The target is a putative ATP-dependent zinc protease domain-containing protein from Alphaproteobacteria, possibly just one domain of it.

Target sequence: MKKKKTKTTVGWREWVAFPELGVPSINAKIDTGAKTSAIHAYRPRIVTVHEQEFVEFYVHPLQRRKKPEILCRAPLVDKRAVTSSNGQSQNRYVIRTTMVLGGQSKAIELTLTDRDEMSFRVLIGREALRGGFVVDPGRSYCVSGEKSKKGQS

Starting design, a 67-residue minibinder: QNLSPEERFERFMKRTRRDLKPGMSFSERAARFTEFGERGIDEGFSEESLTMFYRRMSIFMERAARQ

Predicted structure:
Amino acid sequence: MKKKKTKTTVGWREWVAFPELGVPSINAKIDTGAKTSAIHAYRPRIVTVHEQEFVEFYVHPLQRRKKPEILCRAPLVDKRAVTSSNGQSQNRYVIRTTMVLGGQSKAIELTLTDRDEMSFRVLIGREALRGGFVVDPGRSYCVSGEKSKKGQS
Amino acid sequence: QNLSPEERFERFMKRTRRDLKPGMSFSERAARFTEFGERGIDEGFSEESLTMFYRRMSIFMERAARQ
Repeated sequence: MKKKKTKTTVGWREWVAFPELGVPSINAKIDTGAKTSAIHAYRPRIVTVHEQEFVEFYVHPLQRRKKPEILCRAPLVDKRAVTSSNGQSQNRYVIRTTMVLGGQSKAIELTLTDRDEMSFRVLIGREALRGGFVVDPGRSYCVSGEKSKKGQS
Repeated sequence: QNLSPEERFERFMKRTRRDLKPGMSFSERAARFTEFGERGIDEGFSEESLTMFYRRMSIFMERAARQ
């Protein structure tokens, strides 16, 4: 049941935050053709803390920069073997974390990938968008609610 | 102009916080923060300072989503 609901309109690309990962802003492609969401991550490793499994990994939140390199930790949800087109198998980790998109906060699952998704470090799929968002494919960086003018302090 | 590295960072933090105004939408704040992240690199702040900047600002972004 929805409490106080306003669907947030988002464009085909948006700024998102992952506060629990220490990523307050990262550029994302919004892709309703994808079921699951993904983030480009470096050097993923499984660690155990108090008998619970986490993934530690690094994220580069600035799209064309190698800095800063943010150390992240999030609960491991799943580990899947995937086969690439060249026949090699590699592990794909899935984590759970909070996404903030358009001012709405939502727990989502993210697959850690070893490369950008079509030049974006984050791809947000329809599972993450379900119930809270409306996508306008002709716009970028939509806002919900009233916008502040420059110069307010 | 002959500020210590710590003083330069604190002034940078103050400018960022002032520019992330209460009435801004989440998306506007995120875009402004990204500009400040780029500026921090260009100004030569250390990796440790940039990481702290990111961690402090994550709290603001999370609080902005408390609706």

Every structure and every verdict on binding here is computed, not measured.

The binder meets the target with its second and third helices. On helix 2, F26, A30, F33 and T34 lie against a patch that includes target W15, V16, P24, S25 and V100, while E38, I41 and D42 meet the target loop bearing R65. On helix 3, E47, Y54, S58 and E62 run from target E69 to P19. Each step changes the best design so far, called the parent.

## Step 1: Positions 41, 50 and 65

Binder I41, on helix 2, rests against target R65 and K67. On helix 3, L50 grazes target P68, and A65 grazes V100 and G103. Where does I41→Y + L50→F + A65→K land relative to the parent?

Below it, in predicted binding, so the parent stays. The variant has no reliable placement. Two aromatic rings may crowd the target loop, though no change is tested alone.

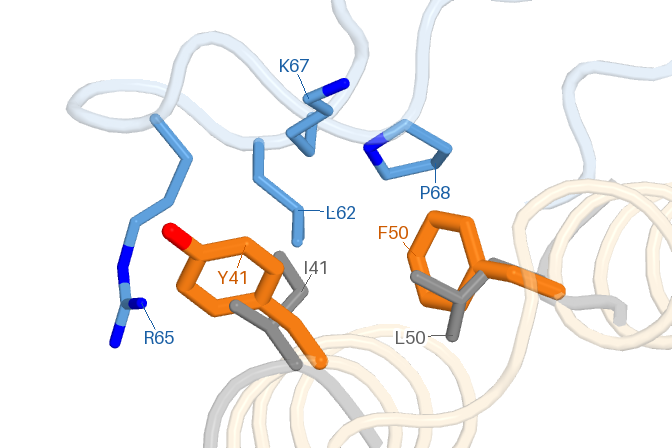
I41→Y and L50→F laid onto the parent's pose near target R65, K67 and P68, with old side chains gray, new ones orange and target residues blue. These views use one predicted model apiece and draw its polar contacts as dashes; the description keeps to bonds found in a majority of the models.

## Step 2: Positions 41 and 47

Besides I41's contacts with target R65 and K67, binder E47 on helix 3 hydrogen-bonds to the backbone of target E69. Is it true that I41→V + E47→Q would impair recognition of the target?

Not true; predicted recognition improves, and this becomes the parent. The pose shifts. V41 touches only K67, while Q47 keeps the backbone bond and settles against P68 and E69. Removing a negative charge beside E69 may help, but the smaller valine could also contribute.

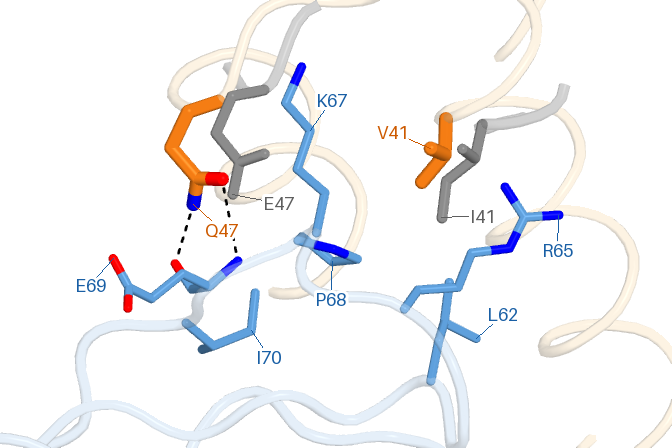
E47→Q and I41→V beside target K67, P68 and E69.

## Step 3: Positions 38, 54 and 62

Binder E38 leans on target L62, Y54 nestles among target P24, P61, P68 and I70, and binder E62 meets P19. How would E38→L + Y54→K + E62→L change engagement with the target?

It weakens predicted engagement greatly, leaving no dependable pose. The likeliest culprit is K54, which puts a flexible, charged chain where a ring covered a nonpolar patch.

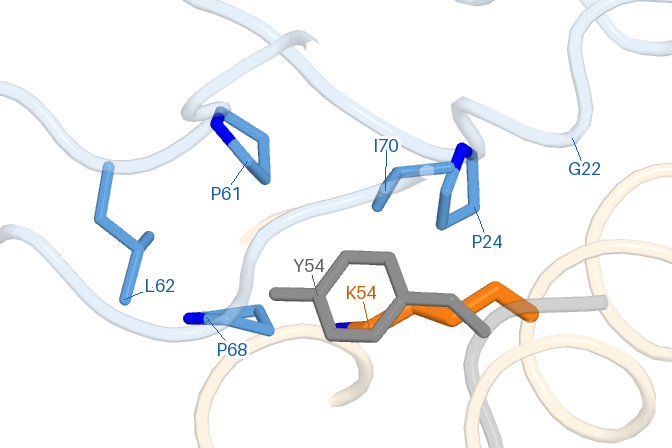
Y54→K among target P24, P61, P68 and I70.

## Step 4: Positions 50 and 65

Binder L50 now lies against target K67 and P68, while A65 only brushes V100 and G103. Would L50→R + A65→L make the binder better?

Probably not; it looks far worse, and its position on the target is uncertain. Arginine brings a positive charge next to K67, a plausible cost, although L65 may share the blame.

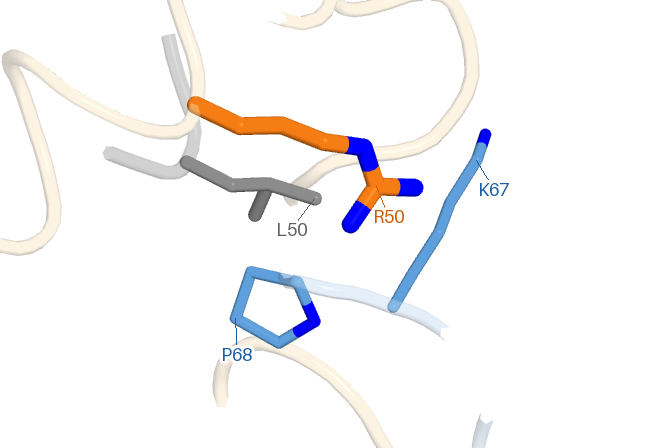
L50→R laid onto the parent's pose beside target K67 and P68.

## Step 5: Position 30

Binder A30, on helix 2, touches target W15 and hydrogen-bonds to S25 through its own backbone. Would swapping the parent for A30→R improve our hit?

No, it is a large predicted setback, with no trustworthy pose. This lone change suggests that a long, charged side chain is hard to accommodate beside W15 and S25.

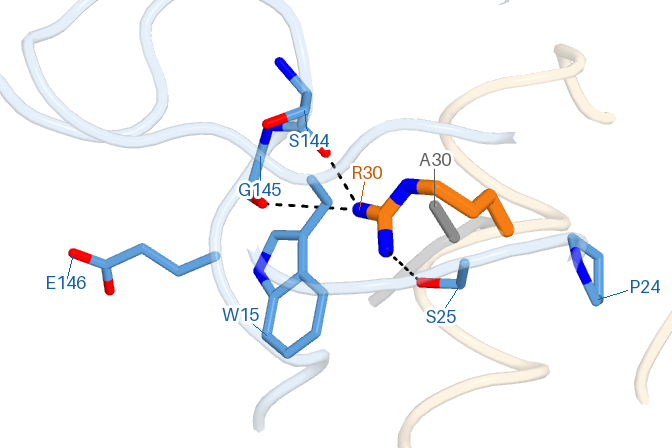
A30→R near target W15, P24, S25 and S144.

## Step 6: Positions 28, 42 and 47

Binder E28 skims target S144, D42 forms a salt bridge with R65, and Q47 holds the E69 backbone. Where does E28→L + D42→E + Q47→R land relative to the parent?

Far below it in the prediction, without a settled pose. Glutamate keeps the charge at 42 but alters its reach, and arginine may be unable to copy glutamine's bond. These effects cannot be separated here.

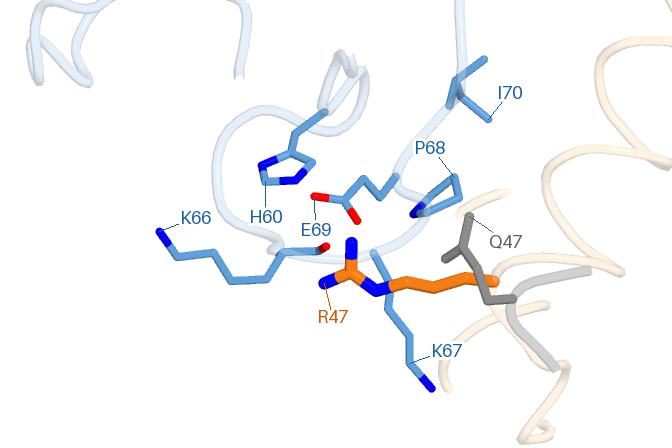
Q47→R laid onto the parent's pose near target K67, P68 and E69.

## Step 7: Positions 33, 42 and 55

Binder F33 covers target P24, D42 pairs with R65, and R55 on helix 3 hydrogen-bonds to the backbone of L71. Is it true that F33→H + D42→M + R55→Y would impair recognition?

True, predicted recognition suffers badly, and no clear pose emerges. Methionine cannot form the salt bridge, histidine is a more polar partner for proline, and tyrosine lacks arginine's flexible reach. Any of these might matter.

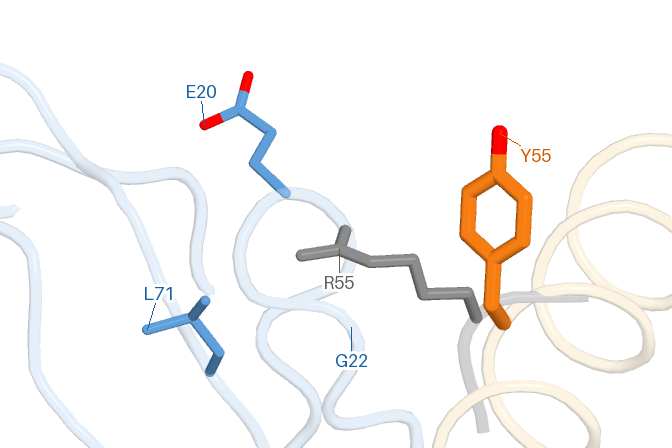
R55→Y laid onto the parent's pose near target E20, G22 and L71.

## Step 8: Position 27

Binder S27, on helix 2, sits against target S144. How would S27→M change engagement?

It weakens predicted engagement, so the parent stays. M27 keeps S144 and reaches W15, but binder A31 loses W15 and R55 loses its bond to target L71. The longer chain may nudge the binder out of place, costing more than it gains.

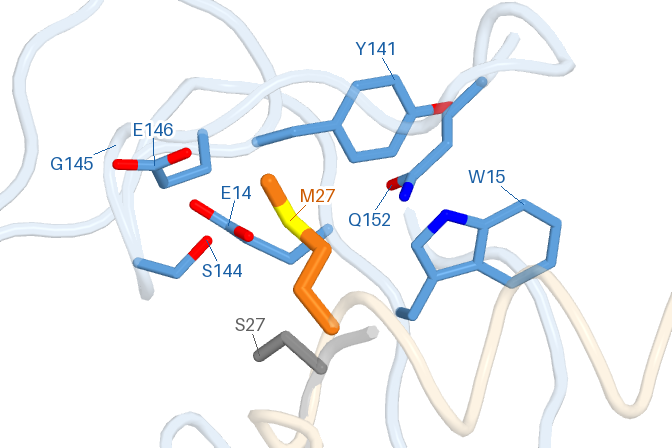
S27→M near target W15, Y141 and S144.

## Step 9: Position 33

Binder F33 lays its ring on target P24. Would F33→W make the binder better?

Probably not; predicted binding is worse. W33 loses P24 and only grazes S25. Aromatic rings often sit well on proline, but the larger indole apparently cannot take up phenylalanine's position.

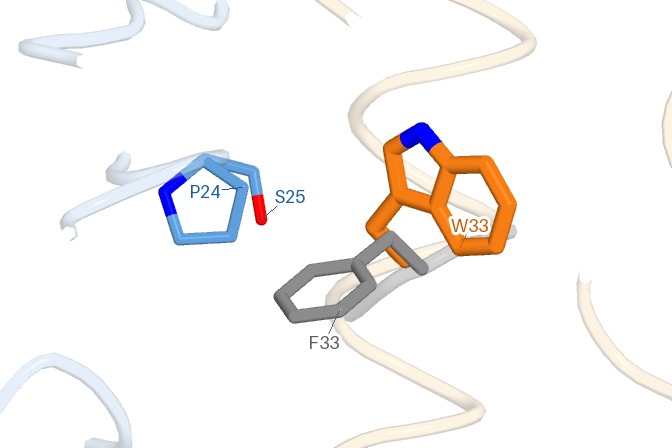
F33→W beside target P24 and S25.

## Step 10: Position 47

Binder Q47 rests on target P68 and E69 and bonds to the latter's backbone. Would swapping the parent for Q47→I improve our hit?

No, the prediction is a severe setback, and the pose becomes unreliable. Isoleucine's side chain cannot hydrogen-bond, which suggests that nonpolar contact alone is not enough here.

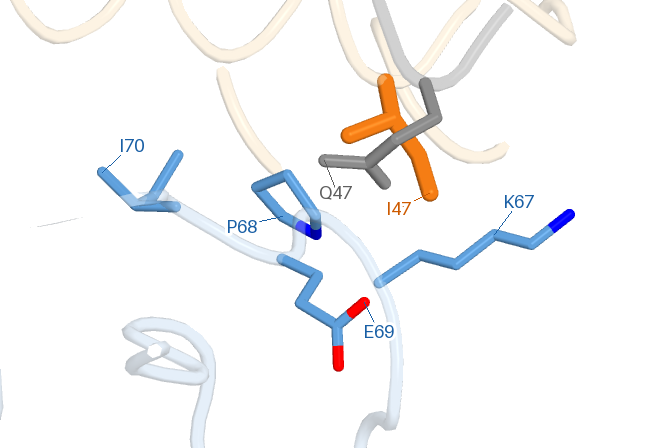
Q47→I beside target K67, P68, E69 and I70.

## Step 11: Positions 47, 55 and 58

On binder helix 3, Q47, R55 and S58 bond to the target backbone at E69, L71 and P19 respectively. S58 also touches G22 and P24. Where does Q47→Y + R55→Y + S58→V land relative to the parent?

Far below it, with no credible placement predicted. Valine has no hydroxyl, and the stiff tyrosines may miss their partners, so all three bonds are at risk together.

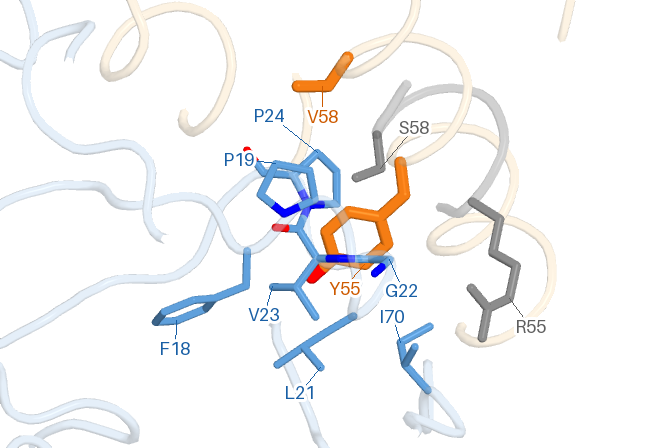
R55→Y and S58→V laid onto the parent's pose near target P19, G22, P24 and I70.

## Step 12: Position 30

Binder A30 offers target W15 only a methyl group and bonds to S25 through its backbone. Is it true that A30→H would impair recognition?

Not true; predicted recognition improves, giving a new parent. H30 touches target W15, V16, S25 and S144 and hydrogen-bonds to S25 and the W15 backbone. Binder S27 gains a bond to the target G145 backbone and M61 reaches A17, while F26 loses A17, A31 loses W15 and T34 loses its S25 bond. A compact ring that can both pack and hydrogen-bond seems to suit this site as arginine does not.

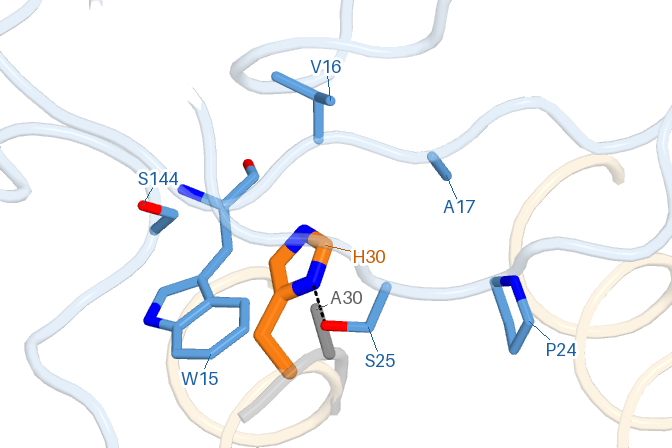
A30→H among target W15, V16, S25 and S144.

## Step 13: Positions 31, 34 and 58

Binder A31 now has no steady target contact, and T34 only skims target W15, S25 and L62. S58 touches P19 and G22 and bonds to the G22 and V23 backbone. How would A31→R + T34→N + S58→T change engagement?

It greatly strengthens predicted engagement, and all three changes carry forward. R31 just brushes W15, while N34 rests on it and restores a bond to S25. T58 keeps P19 and G22 but drops the V23 bond. Binder F26 gains target W15, L101 and G102 and loses G103, while S27 and H30 give up their bonds to G145 and W15. N34's amide is an appealing explanation, but no variant isolates it.

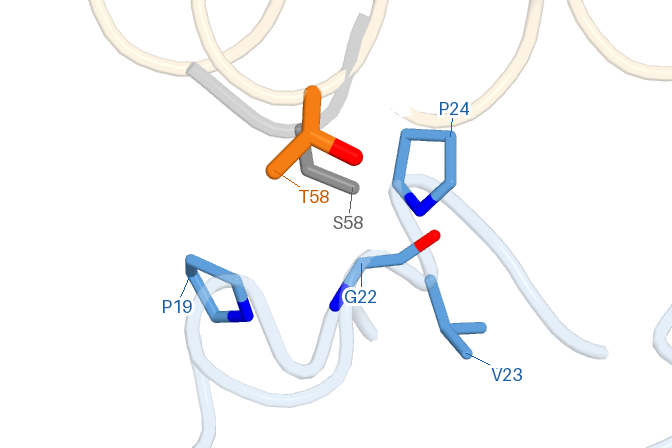
S58→T beside target P19, G22 and V23.

## Step 14: Positions 31 and 47

Binder R31 lightly touches target W15, and Q47 still holds P68 and E69. Would R31→E + Q47→R make the binder better?

Probably not; it looks worse, and the parent stays. E31 brushes W15 as before, but R47 touches only target K67, abandoning the E69 backbone. Binder T51 picks up a bond there, apparently without making up the loss. The charge reversal at 31 could also count.

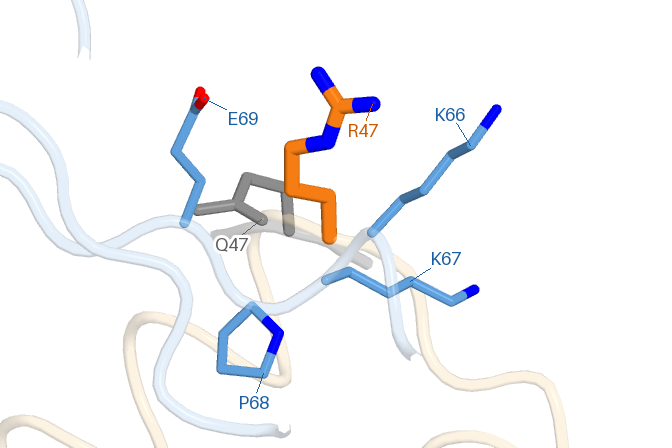
Q47→R near target K66, K67, P68 and E69.

## Step 15: Positions 47 and 50

Binder Q47 and L50 share target P68, with Q47 also bonding to E69 and L50 touching K67. Would swapping the parent for Q47→H + L50→I improve our hit?

No, it is a major predicted setback, with the placement left in doubt. Histidine may miss glutamine's bonding geometry, and isoleucine branches closer to the backbone than leucine. Similar chemistry need not mean similar fit.

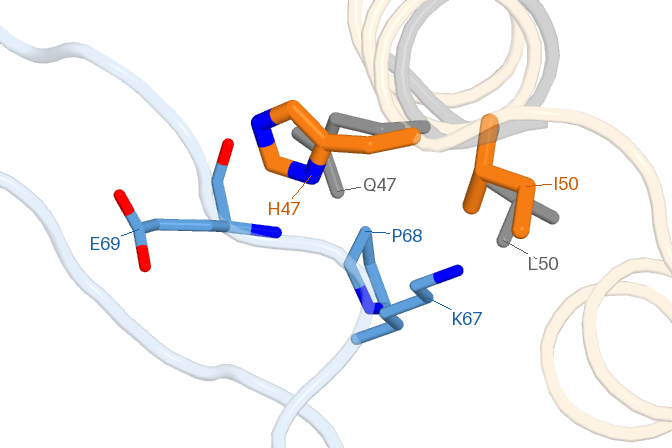
Q47→H and L50→I beside target K67, P68 and E69.

## Step 16: Positions 30, 34 and 45

Binder H30 and N34 both touch target W15 and hydrogen-bond to S25. F45, in the loop between helices 2 and 3, bonds through its backbone to target K67. Where does H30→F + N34→H + F45→W land relative to the parent?

Far below it in predicted binding. F30 spreads over target W15, V16, A17, S25 and V100 but bonds to S25 only through its backbone. H34 touches W15 and L62 without the S25 bond, and W45 merely grazes K67. Binder F26 trades W15, L101 and V143 for G103, and M57 gains P24. The added packing seems a poor exchange for the lost hydrogen bonds.

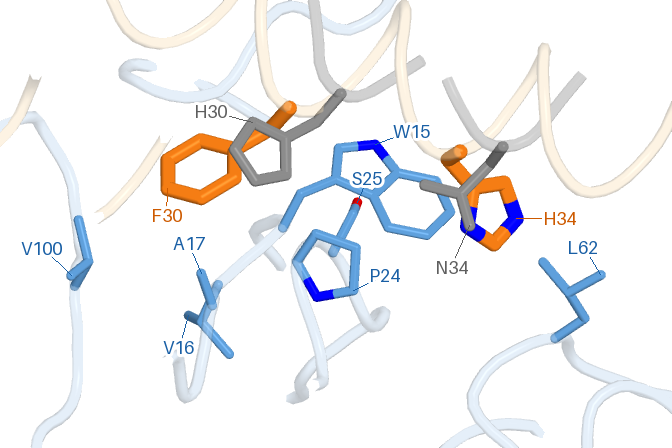
H30→F and N34→H near target W15, V16, S25 and L62.

## Step 17: Positions 31, 45 and 50

Binder R31 brushes target W15, the F45 backbone bonds to K67, and L50 lies on K67 and P68. Is it true that R31→A + F45→K + L50→P would impair recognition?

True, predicted recognition falls sharply, and no convincing pose remains. Proline could distort helix 3, and lysine adds positive charge near K67, though neither is tested alone.

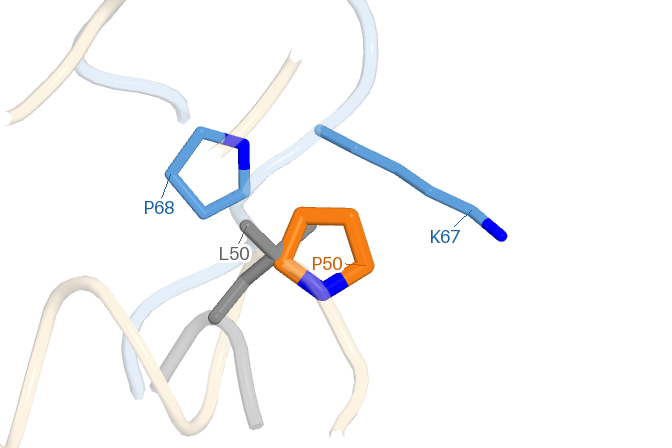
L50→P beside target K67 and P68.

## What the target wants

The best design comes from step 13 and carries A30→H + A31→R + T34→N + I41→V + E47→Q + S58→T. It is predicted to bind far better than the start, with a confidently modelled interface.

Final sequence: QNLSPEERFERFMKRTRRDLKPGMSFSERHRRFNEFGERGVDEGFSQESLTMFYRRMTIFMERAARQ

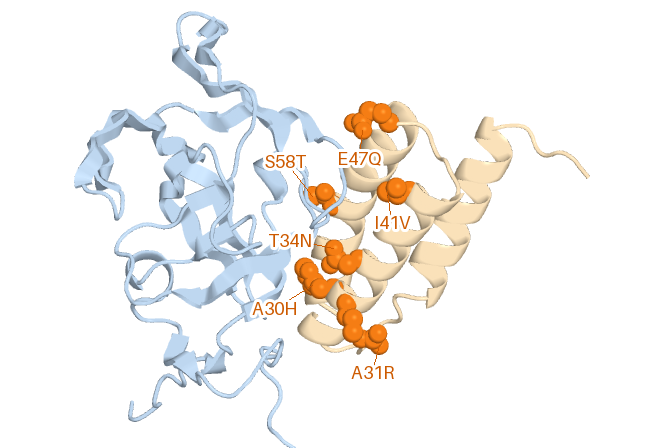
The final complex, with the target pale blue, the binder pale orange and side chains that differ from the start as orange spheres.

On binder helix 2, the predictions favor compact hydrogen-bonding side chains, H30 and N34, that lie on target W15 and engage S25. Around them, F26 covers the nonpolar patch at target V100 and L101, the small S27 bonds to the Y141 and V143 backbone, and F33 covers P24. Acidic E38 and D42 pair with target R65, with V41 alongside and the F45 backbone holding K67.

On helix 3, they favor a neutral amide at 47 for the target E69 backbone, leucine at 50 against K67 and P68, an aromatic ring at 54 among the prolines, and a small hydroxyl side chain at 58 by G22. Much of this rests on combined changes or retained contacts.

The clearest things to avoid, each predicted to hurt on its own, are methionine at 27, arginine at 30, tryptophan at 33 and isoleucine at 47. Combined changes also argue for caution in replacing L50 or Y54, or in trading hydrogen bonds for bulk.